The starting design is a 71-residue, three-helix minibinder against LolD, the lipoprotein-releasing system ATP-binding protein from Bacteroidota.

Target sequence: MSTLLHAHHIAKNYGDVSVLKDISLEVETGEFVAITGPSGSGKSTLLHILGGLDAADSGTLMFEGAPYPTASRDIDTFRNQSLGFVFQFHHLLPEFTALENLCMPGWIAGRKDMESRARHWAKALGVDHRLDHLPGALSGGEQQRVAVARALVHDPKLLLADEPSGNLDSQRSSELFDILQEVRRHSNVAMIVVTHATEWAAKADRALHLSDGAWRS

Starting design: MSLFEKFLMLKKEYVSHIKGSVENGGKPTREKLQSIADRSEDLIEENKDDPENRDTVRRLRMIKDHILFNM

Here is the predicted structure of the unmutated complex.
Amino acid sequence: MSTLLHAHHIAKNYGDVSVLKDISLEVETGEFVAITGPSGSGKSTLLHILGGLDAADSGTLMFEGAPYPTASRDIDTFRNQSLGFVFQFHHLLPEFTALENLCMPGWIAGRKDMESRARHWAKALGVDHRLDHLPGALSGGEQQRVAVARALVHDPKLLLADEPSGNLDSQRSSELFDILQEVRRHSNVAMIVVTHATEWAAKADRALHLSDGAWRS
Amino acid sequence: MSLFEKFLMLKKEYVSHIKGSVENGGKPTREKLQSIADRSEDLIEENKDDPENRDTVRRLRMIKDHILFNM
């Protein structure tokens, strides 16, 4: 096993408010880590820092043995090549079909060949028959599968997810978990999932609890 | 103009820019995407402590994050 991600003594403040106090985390290739904790504990802030969307005030971040880039265009390239993100709500843009939503990360990055990548992941996640529909015509579960597929179109090594089952009943939540496990087995992608779902935490390779900006044992 | 109406205008601008760029065989410009993200952040900061705008602030954050993560 090799360490994919190493966060060491991460701290983050917003003005006088300490949001993350001293967070260390190591994630192995293919590992599924669940992060739990109450609202306001710093979970989304941590995901944004790990996702290269926000900078820590102190500490170090390493990916595959190299520091996160600091120059704006270099961090963009790193995110586009290495990371996938499933936001708290699916964030499908209702003005675009499912296929168009899947292609959009590549369009924004200026990549070609996005339709074939999008169809590949849509088939892997069982939504390829819905690609011509606008999000409003999809069930909540279908929208979630499209959002997961969108996060995978660049074949990332690490998937970050913020409450991916938060809108789902327990059956749909279990189905999403099973889909993510199948993605892991297929592509050996590591996952960090922020969740309130106790079943996900119980089934993760590790579960960590964040409270008031610190791990709680 | 309400915060929700400002959000709708920013979302429309984002959607129109993406669709127009793809139709012309080009790509969205970084400058335009950054401008939309910056204006979203300004609105978030101005309204983050207003409970009546909590949902709209969340939607603004989602648009901002979508732009920045994929840019």

The binder's first helix lies across the target's Glu95, Phe96, Met104 and Trp107. Its second reaches target Asp76, and its third runs past target Arg79, Phe87 and His91. All structures and outcomes here come from computation, so they are plausible but untested by experiment.

## Trial 1: I18K

Binder Ile18, in helix 1, rests against the target's Phe96, Met104 and Trp107. With lysine there, predicted affinity is much lower. No reliable pose emerges, probably because burying a charge among these nonpolar side chains is costly.

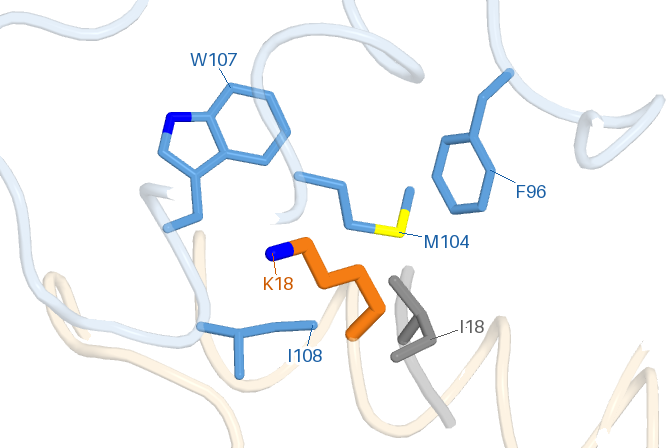
I18K, with the old side chain gray, the new one orange, and target Phe96, Met104, Trp107 and Ile108 blue. Throughout, dashed lines are the polar contacts of just the one model drawn; the text counts only contacts that most of the models share.

## Trial 2: R30L, L68D

Arg30, in helix 2, hydrogen-bonds to target Ser72 and forms a salt bridge with Asp76, while binder Leu68, in helix 3, has a backbone hydrogen bond to target Arg79. The modelled interface deteriorates. Asp68 keeps that bond, but Leu30 only grazes target Arg73, and binder Phe69 and Met71 lose their backbone hydrogen bonds. Either mutation could be responsible.

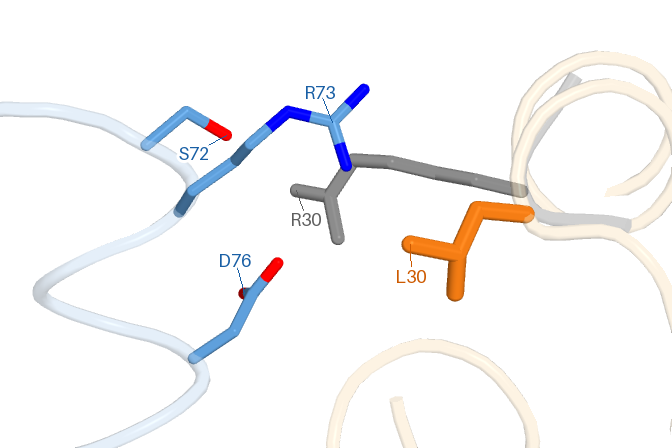
R30L beside target Ser72, Arg73 and Asp76.

## Trial 3: R30L, H66Y, L68F

The same two positions change along with helix 3's His66, which touches target Met104. This variant comes out far behind in the prediction and has no dependable pose. Two larger rings may crowd helix 3, though their effect cannot be separated from the loss of Arg30.

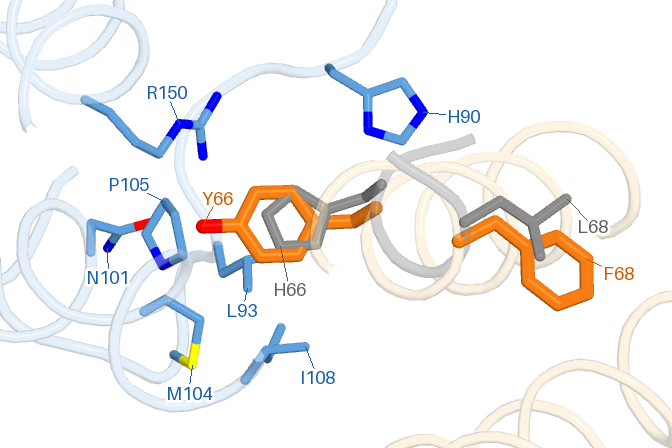
H66Y and L68F, with target residues including Leu93, Met104 and Arg150.

## Trial 4: R30K, D65E

Both mutations preserve charge, at Arg30 by target Ser72 and Asp76, and at helix 3's Asp65 against target Phe87. The modelled interaction gets weaker. Lys30 keeps the salt bridge but loses the bond to Ser72, and Glu65 adds a hydrogen bond to target His48. Side-chain shape seems to matter at one or both sites.

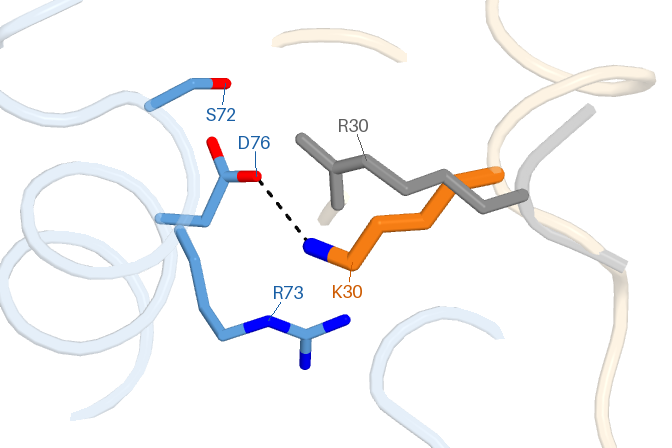
R30K near target Ser72, Arg73 and Asp76.

## Trial 5: R59K, I63M, L68V

In helix 3, Arg59 and Ile63 have no consistent target contact, and Leu68 has its backbone bond to target Arg79. Predicted affinity is higher, making this variant the current lead. The three positions gain no contacts, but binder His66 now meets target Arg150. The helix may settle differently, although the contacts do not clearly explain the gain.

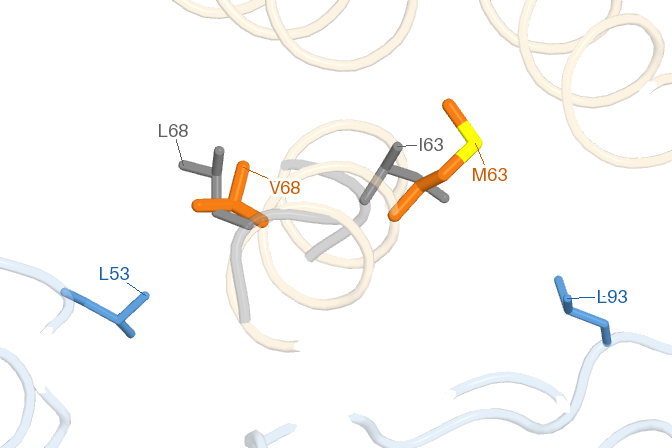
L68V and I63M with target Leu53 and Leu93.

## Trial 6: V15W, M62N, M71L

Val15, in helix 1, sits on target Glu95 and Phe96. Met62, in helix 3, lies against target Phe89 and His91, and the terminal Met71 has a backbone bond to target Asp76's neighbor one helical turn along, Asn80. Mutating all three leaves predicted affinity far lower, with no convincing placement. Tryptophan's bulk or asparagine's polarity could be at fault.

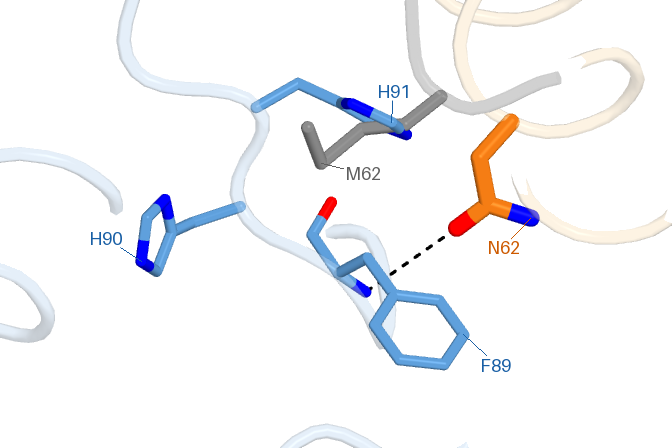
M62N beside target Phe89, His90 and His91.

## Trial 7: F69N

Phe69, late in helix 3, nestles among the target's Leu53, Arg79, Leu83, Gly84, Phe85 and Phe87. Asparagine comes out behind the current lead in the prediction. It finds no lasting contact, and the binder shifts, bringing its Phe4 and Phe7 onto target Glu95. The ring probably anchors the original pose in this largely nonpolar pocket.

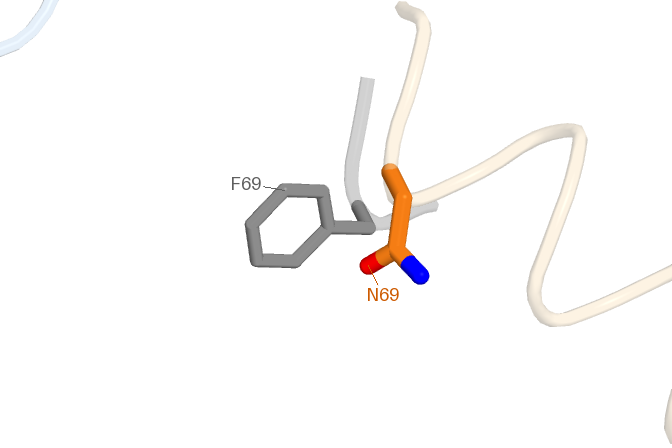
F69N, with the old binder laid onto the new pose.

## Trial 8: V22F, P28Y

Val22, in helix 1, and Pro28, in the following loop, both touch target Trp107. The modelled interface deteriorates sharply, and no trustworthy pose is found. There may be too little room for the added rings, or the loop may need proline's rigidity.

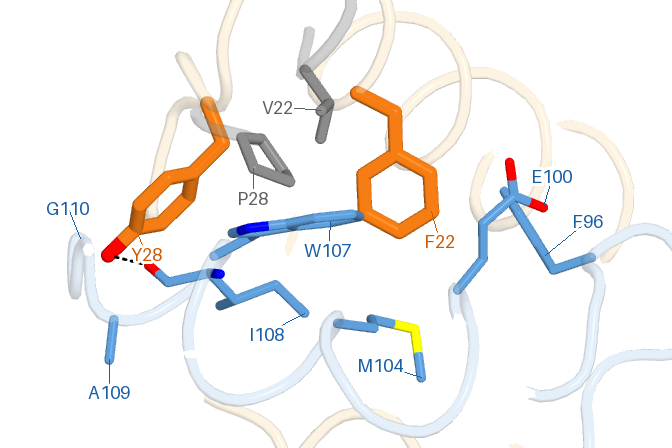
V22F and P28Y, with target residues including Met104, Trp107 and Ile108.

## Trial 9: L33I, D65P, F69M

Helix 2's Leu33 touches target Ile108, while binder Asp65 and Phe69 share target Phe87. The modelled interaction becomes much weaker, leaving the placement uncertain. Proline breaks a helix's backbone hydrogen bonding and is a natural suspect, but it is not tested alone.

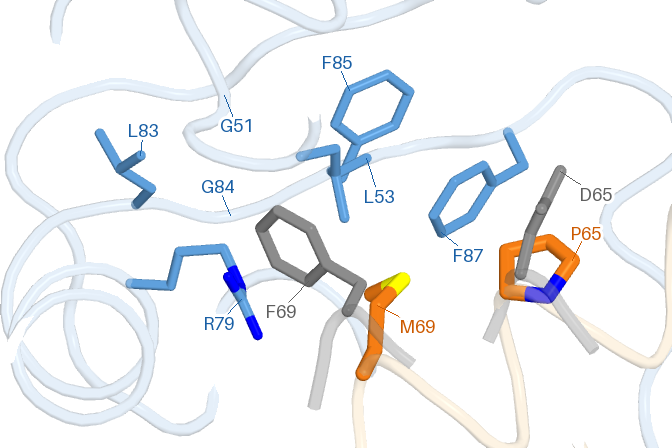
F69M and D65P laid onto the earlier design's pose, near target Leu53, Arg79, Phe85 and Phe87.

## Trial 10: K19S, K27Y

Lys19, in helix 1, hydrogen-bonds to the backbone of target Glu95 and leans on Phe96, and the binder's loop residue Lys27 meets target Gly110. The pair falls far behind in the prediction, without a credible pose. Serine is probably too short to replace lysine's contacts, though the tyrosine may also contribute.

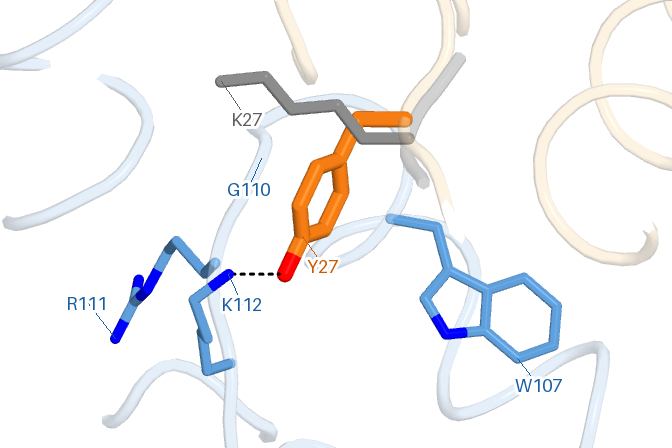
K27Y near target Trp107, Gly110, Arg111 and Lys112.

## Trial 11: H66F, F69E

Binder His66 touches target Met104, Pro105 and Arg150, and binder Phe69 fills its pocket. Predicted affinity is much lower. Phe66 additionally reaches target Leu93 and Ile108, but Glu69 retains only target Phe87. The wider contact at position 66 apparently does not offset trading a buried ring for a charge.

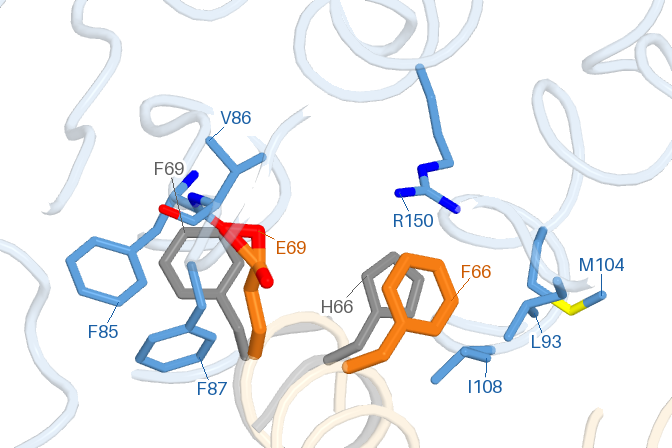
F69E and H66F, with target residues including Phe87, Leu93, Met104 and Arg150.

## Trial 12: F69E

Here glutamate replaces the pocket-filling Phe69 on its own. The modelled interaction gets weaker. As with asparagine, the binder shifts and residue 69 loses steady contact, which again suggests that the ring holds the original pose. The loss is smaller than in trial 11, so H66F appears to add harm alongside Glu69.

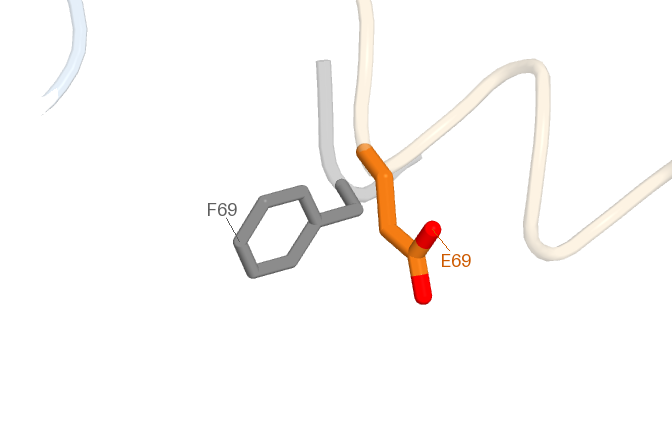
F69E, with the old binder superimposed on the new pose.

## Trial 13: D65K

This mutation reverses the charge of binder Asp65, which lies against target Phe87. The modelled interface deteriorates greatly. Lys65 only brushes target His48, and binder His66 loses target Arg150. A positive charge may be unwelcome here, but these modest contact changes do not account for so large a drop.

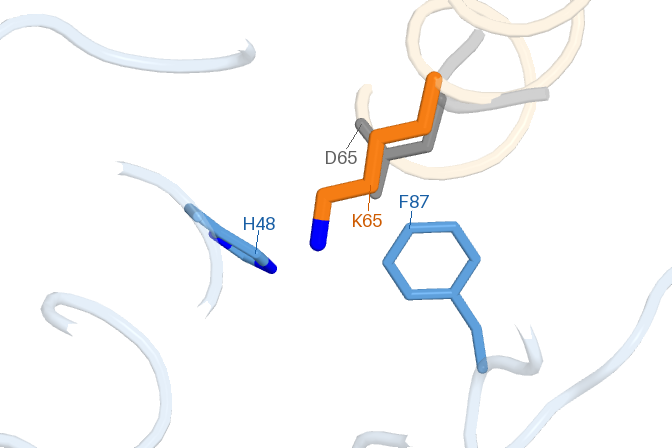
D65K beside target His48 and Phe87.

## Trial 14: D65I, I67V, M71L

Near the binder's C-terminus, Asp65 touches target Phe87, Ile67 skims target Ile108, and Met71 bonds to target Asn80. The variant comes out behind in the prediction. Ile65 adds target Leu53, Val67 has no stable contact, and Leu71 rests on target Asp76. Binder Arg58 and Met62 also leave target Phe89, so the losses may outweigh the new packing.

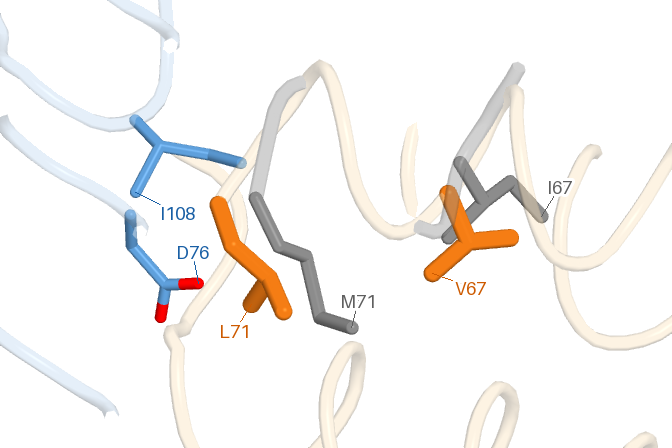
M71L and I67V with target Asp76 and Ile108.

## Trial 15: V15R, R58F

Binder Val15 contacts target Glu95 and Phe96, and helix 3's Arg58 contacts target Phe89. Predicted affinity is far lower, and the binder cannot be placed reliably. As in trial 6, a large residue replaces Val15, hinting at limited room, although neither trial isolates that change.

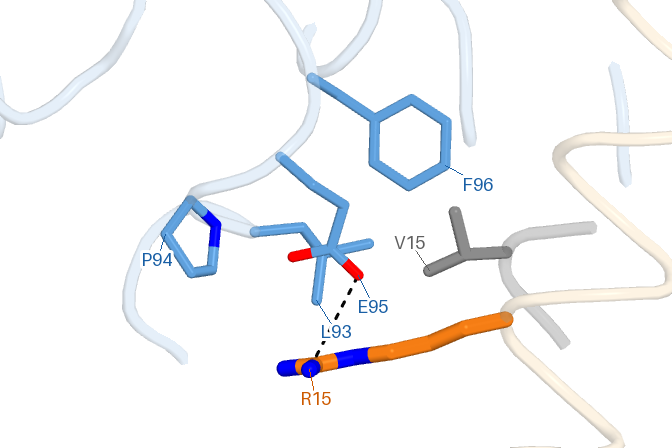
V15R near target Leu93, Pro94, Glu95 and Phe96.

## Trial 16: I18A

Alanine trims the binder side chain that lies on target Phe96, Met104 and Trp107. The modelled interface improves, and I18A joins the current lead. Ala18 touches only Met104, and the pose shifts. Binder Phe4 and Phe7 reach target Glu95, while binder Lys11 exchanges its salt bridge with that residue for a bond to its backbone. A small, neutral side chain probably lets helix 1 settle in a way that long, charged lysine cannot.

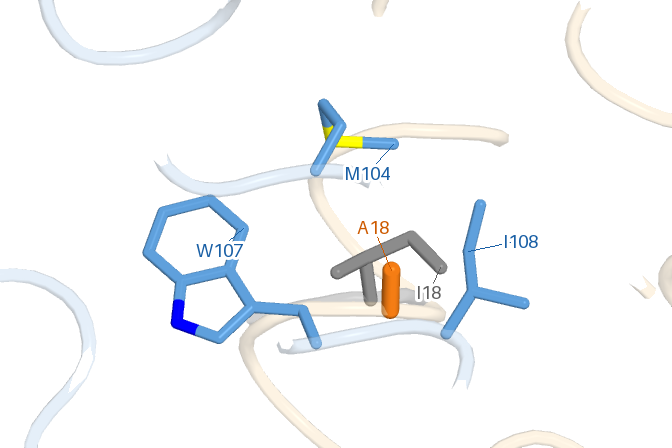
I18A, with the old binder laid onto the new pose beside target Met104, Trp107 and Ile108.

## Trial 17: F69E, N70H

In the shifted pose, binder Phe69 only grazes target Arg79 and Asn80, while its neighbor Asn70 sits on target Pro105 and Ile108. The modelled interaction gets stronger, and both mutations are kept. His70 has the same partners, and Glu69 lightly touches Asn80. With the ring already out of its pocket, replacing it probably costs less than in trial 12. Which mutation brings the gain is unresolved.

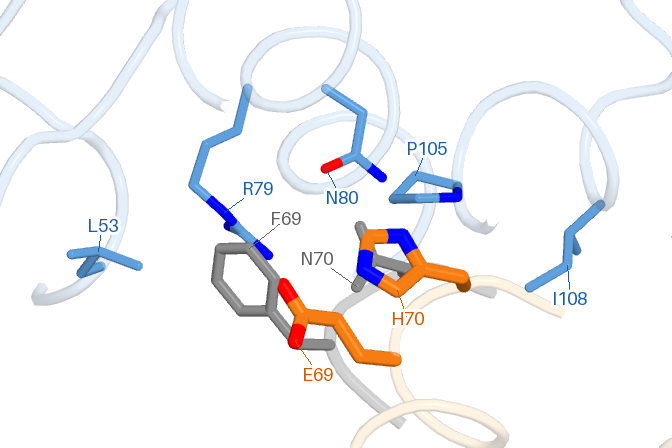
N70H and F69E, with target residues including Arg79, Asn80, Pro105 and Ile108.

## Trial 18: F4Y, Y14L

In helix 1, Phe4 touches target Glu95, and Tyr14 spans target Phe96, Met104 and Ile108. Predicted affinity is essentially unchanged, so the current lead stays. Tyr4 adds a hydrogen bond to Glu95, while Leu14 no longer reaches Ile108. The effects may cancel, or both may be small.

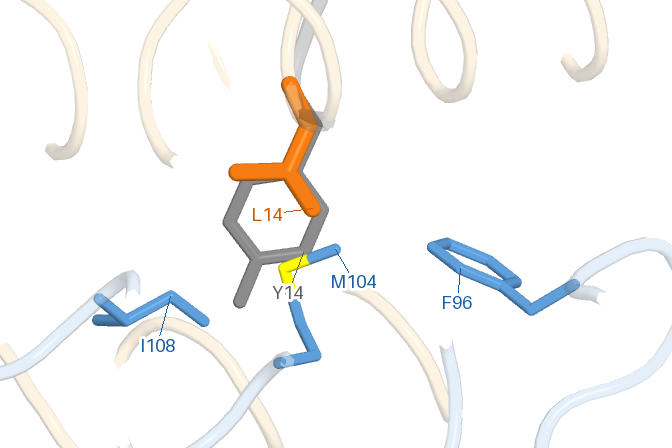
Y14L against target Phe96, Met104 and Ile108.

## The final design and what the target favors

The best design is that of trial 17, which carries I18A, R59K, I63M, L68V, F69E and N70H. It comes out far ahead of the start in the prediction, with a confidently modelled interface.

Final design: MSLFEKFLMLKKEYVSHAKGSVENGGKPTREKLQSIADRSEDLIEENKDDPENRDTVRKLRMMKDHIVEHM

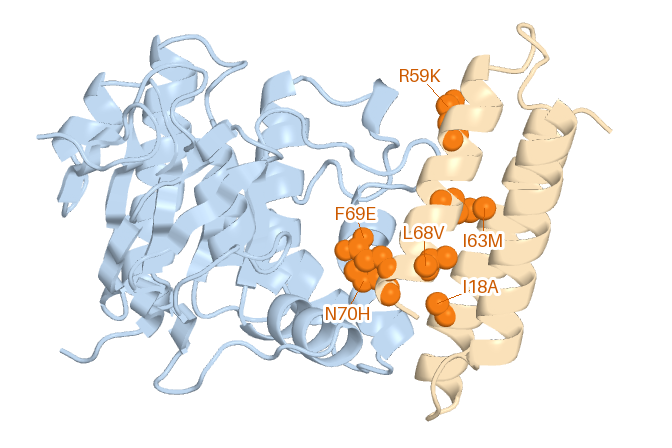
The final complex, with the target pale blue, the binder pale orange, and side chains that differ from the start as orange spheres.

The predictions favor a binder that covers the target's nonpolar Phe96, Met104, Pro105, Trp107 and Ile108 and pairs with the acids nearby. Binder Tyr14, Val15, Ala18, Lys19, Val22 and Pro28 supply much of the packing, joined by Met62, Met63, His66 and His70 from helix 3. Binder Phe4, Phe7 and Leu8 lie against target Glu95. Positive side chains suit binder positions 11 and 59, whose lysines form salt bridges with target Glu100 and Glu95, respectively.

The clearest predicted preference is for a small, uncharged residue at binder position 18. Combined mutations also argue, less directly, against bulky replacements at 15, 22 and 28. In the original pose, the predictions favor keeping Asp65, His66 and Phe69, and strongly disfavor lysine at 65. Polar residues at 69 are best avoided while that side chain fills the pocket, but glutamate is accommodated alongside His70 once the binder has shifted, so each preference needs rechecking when the pose changes.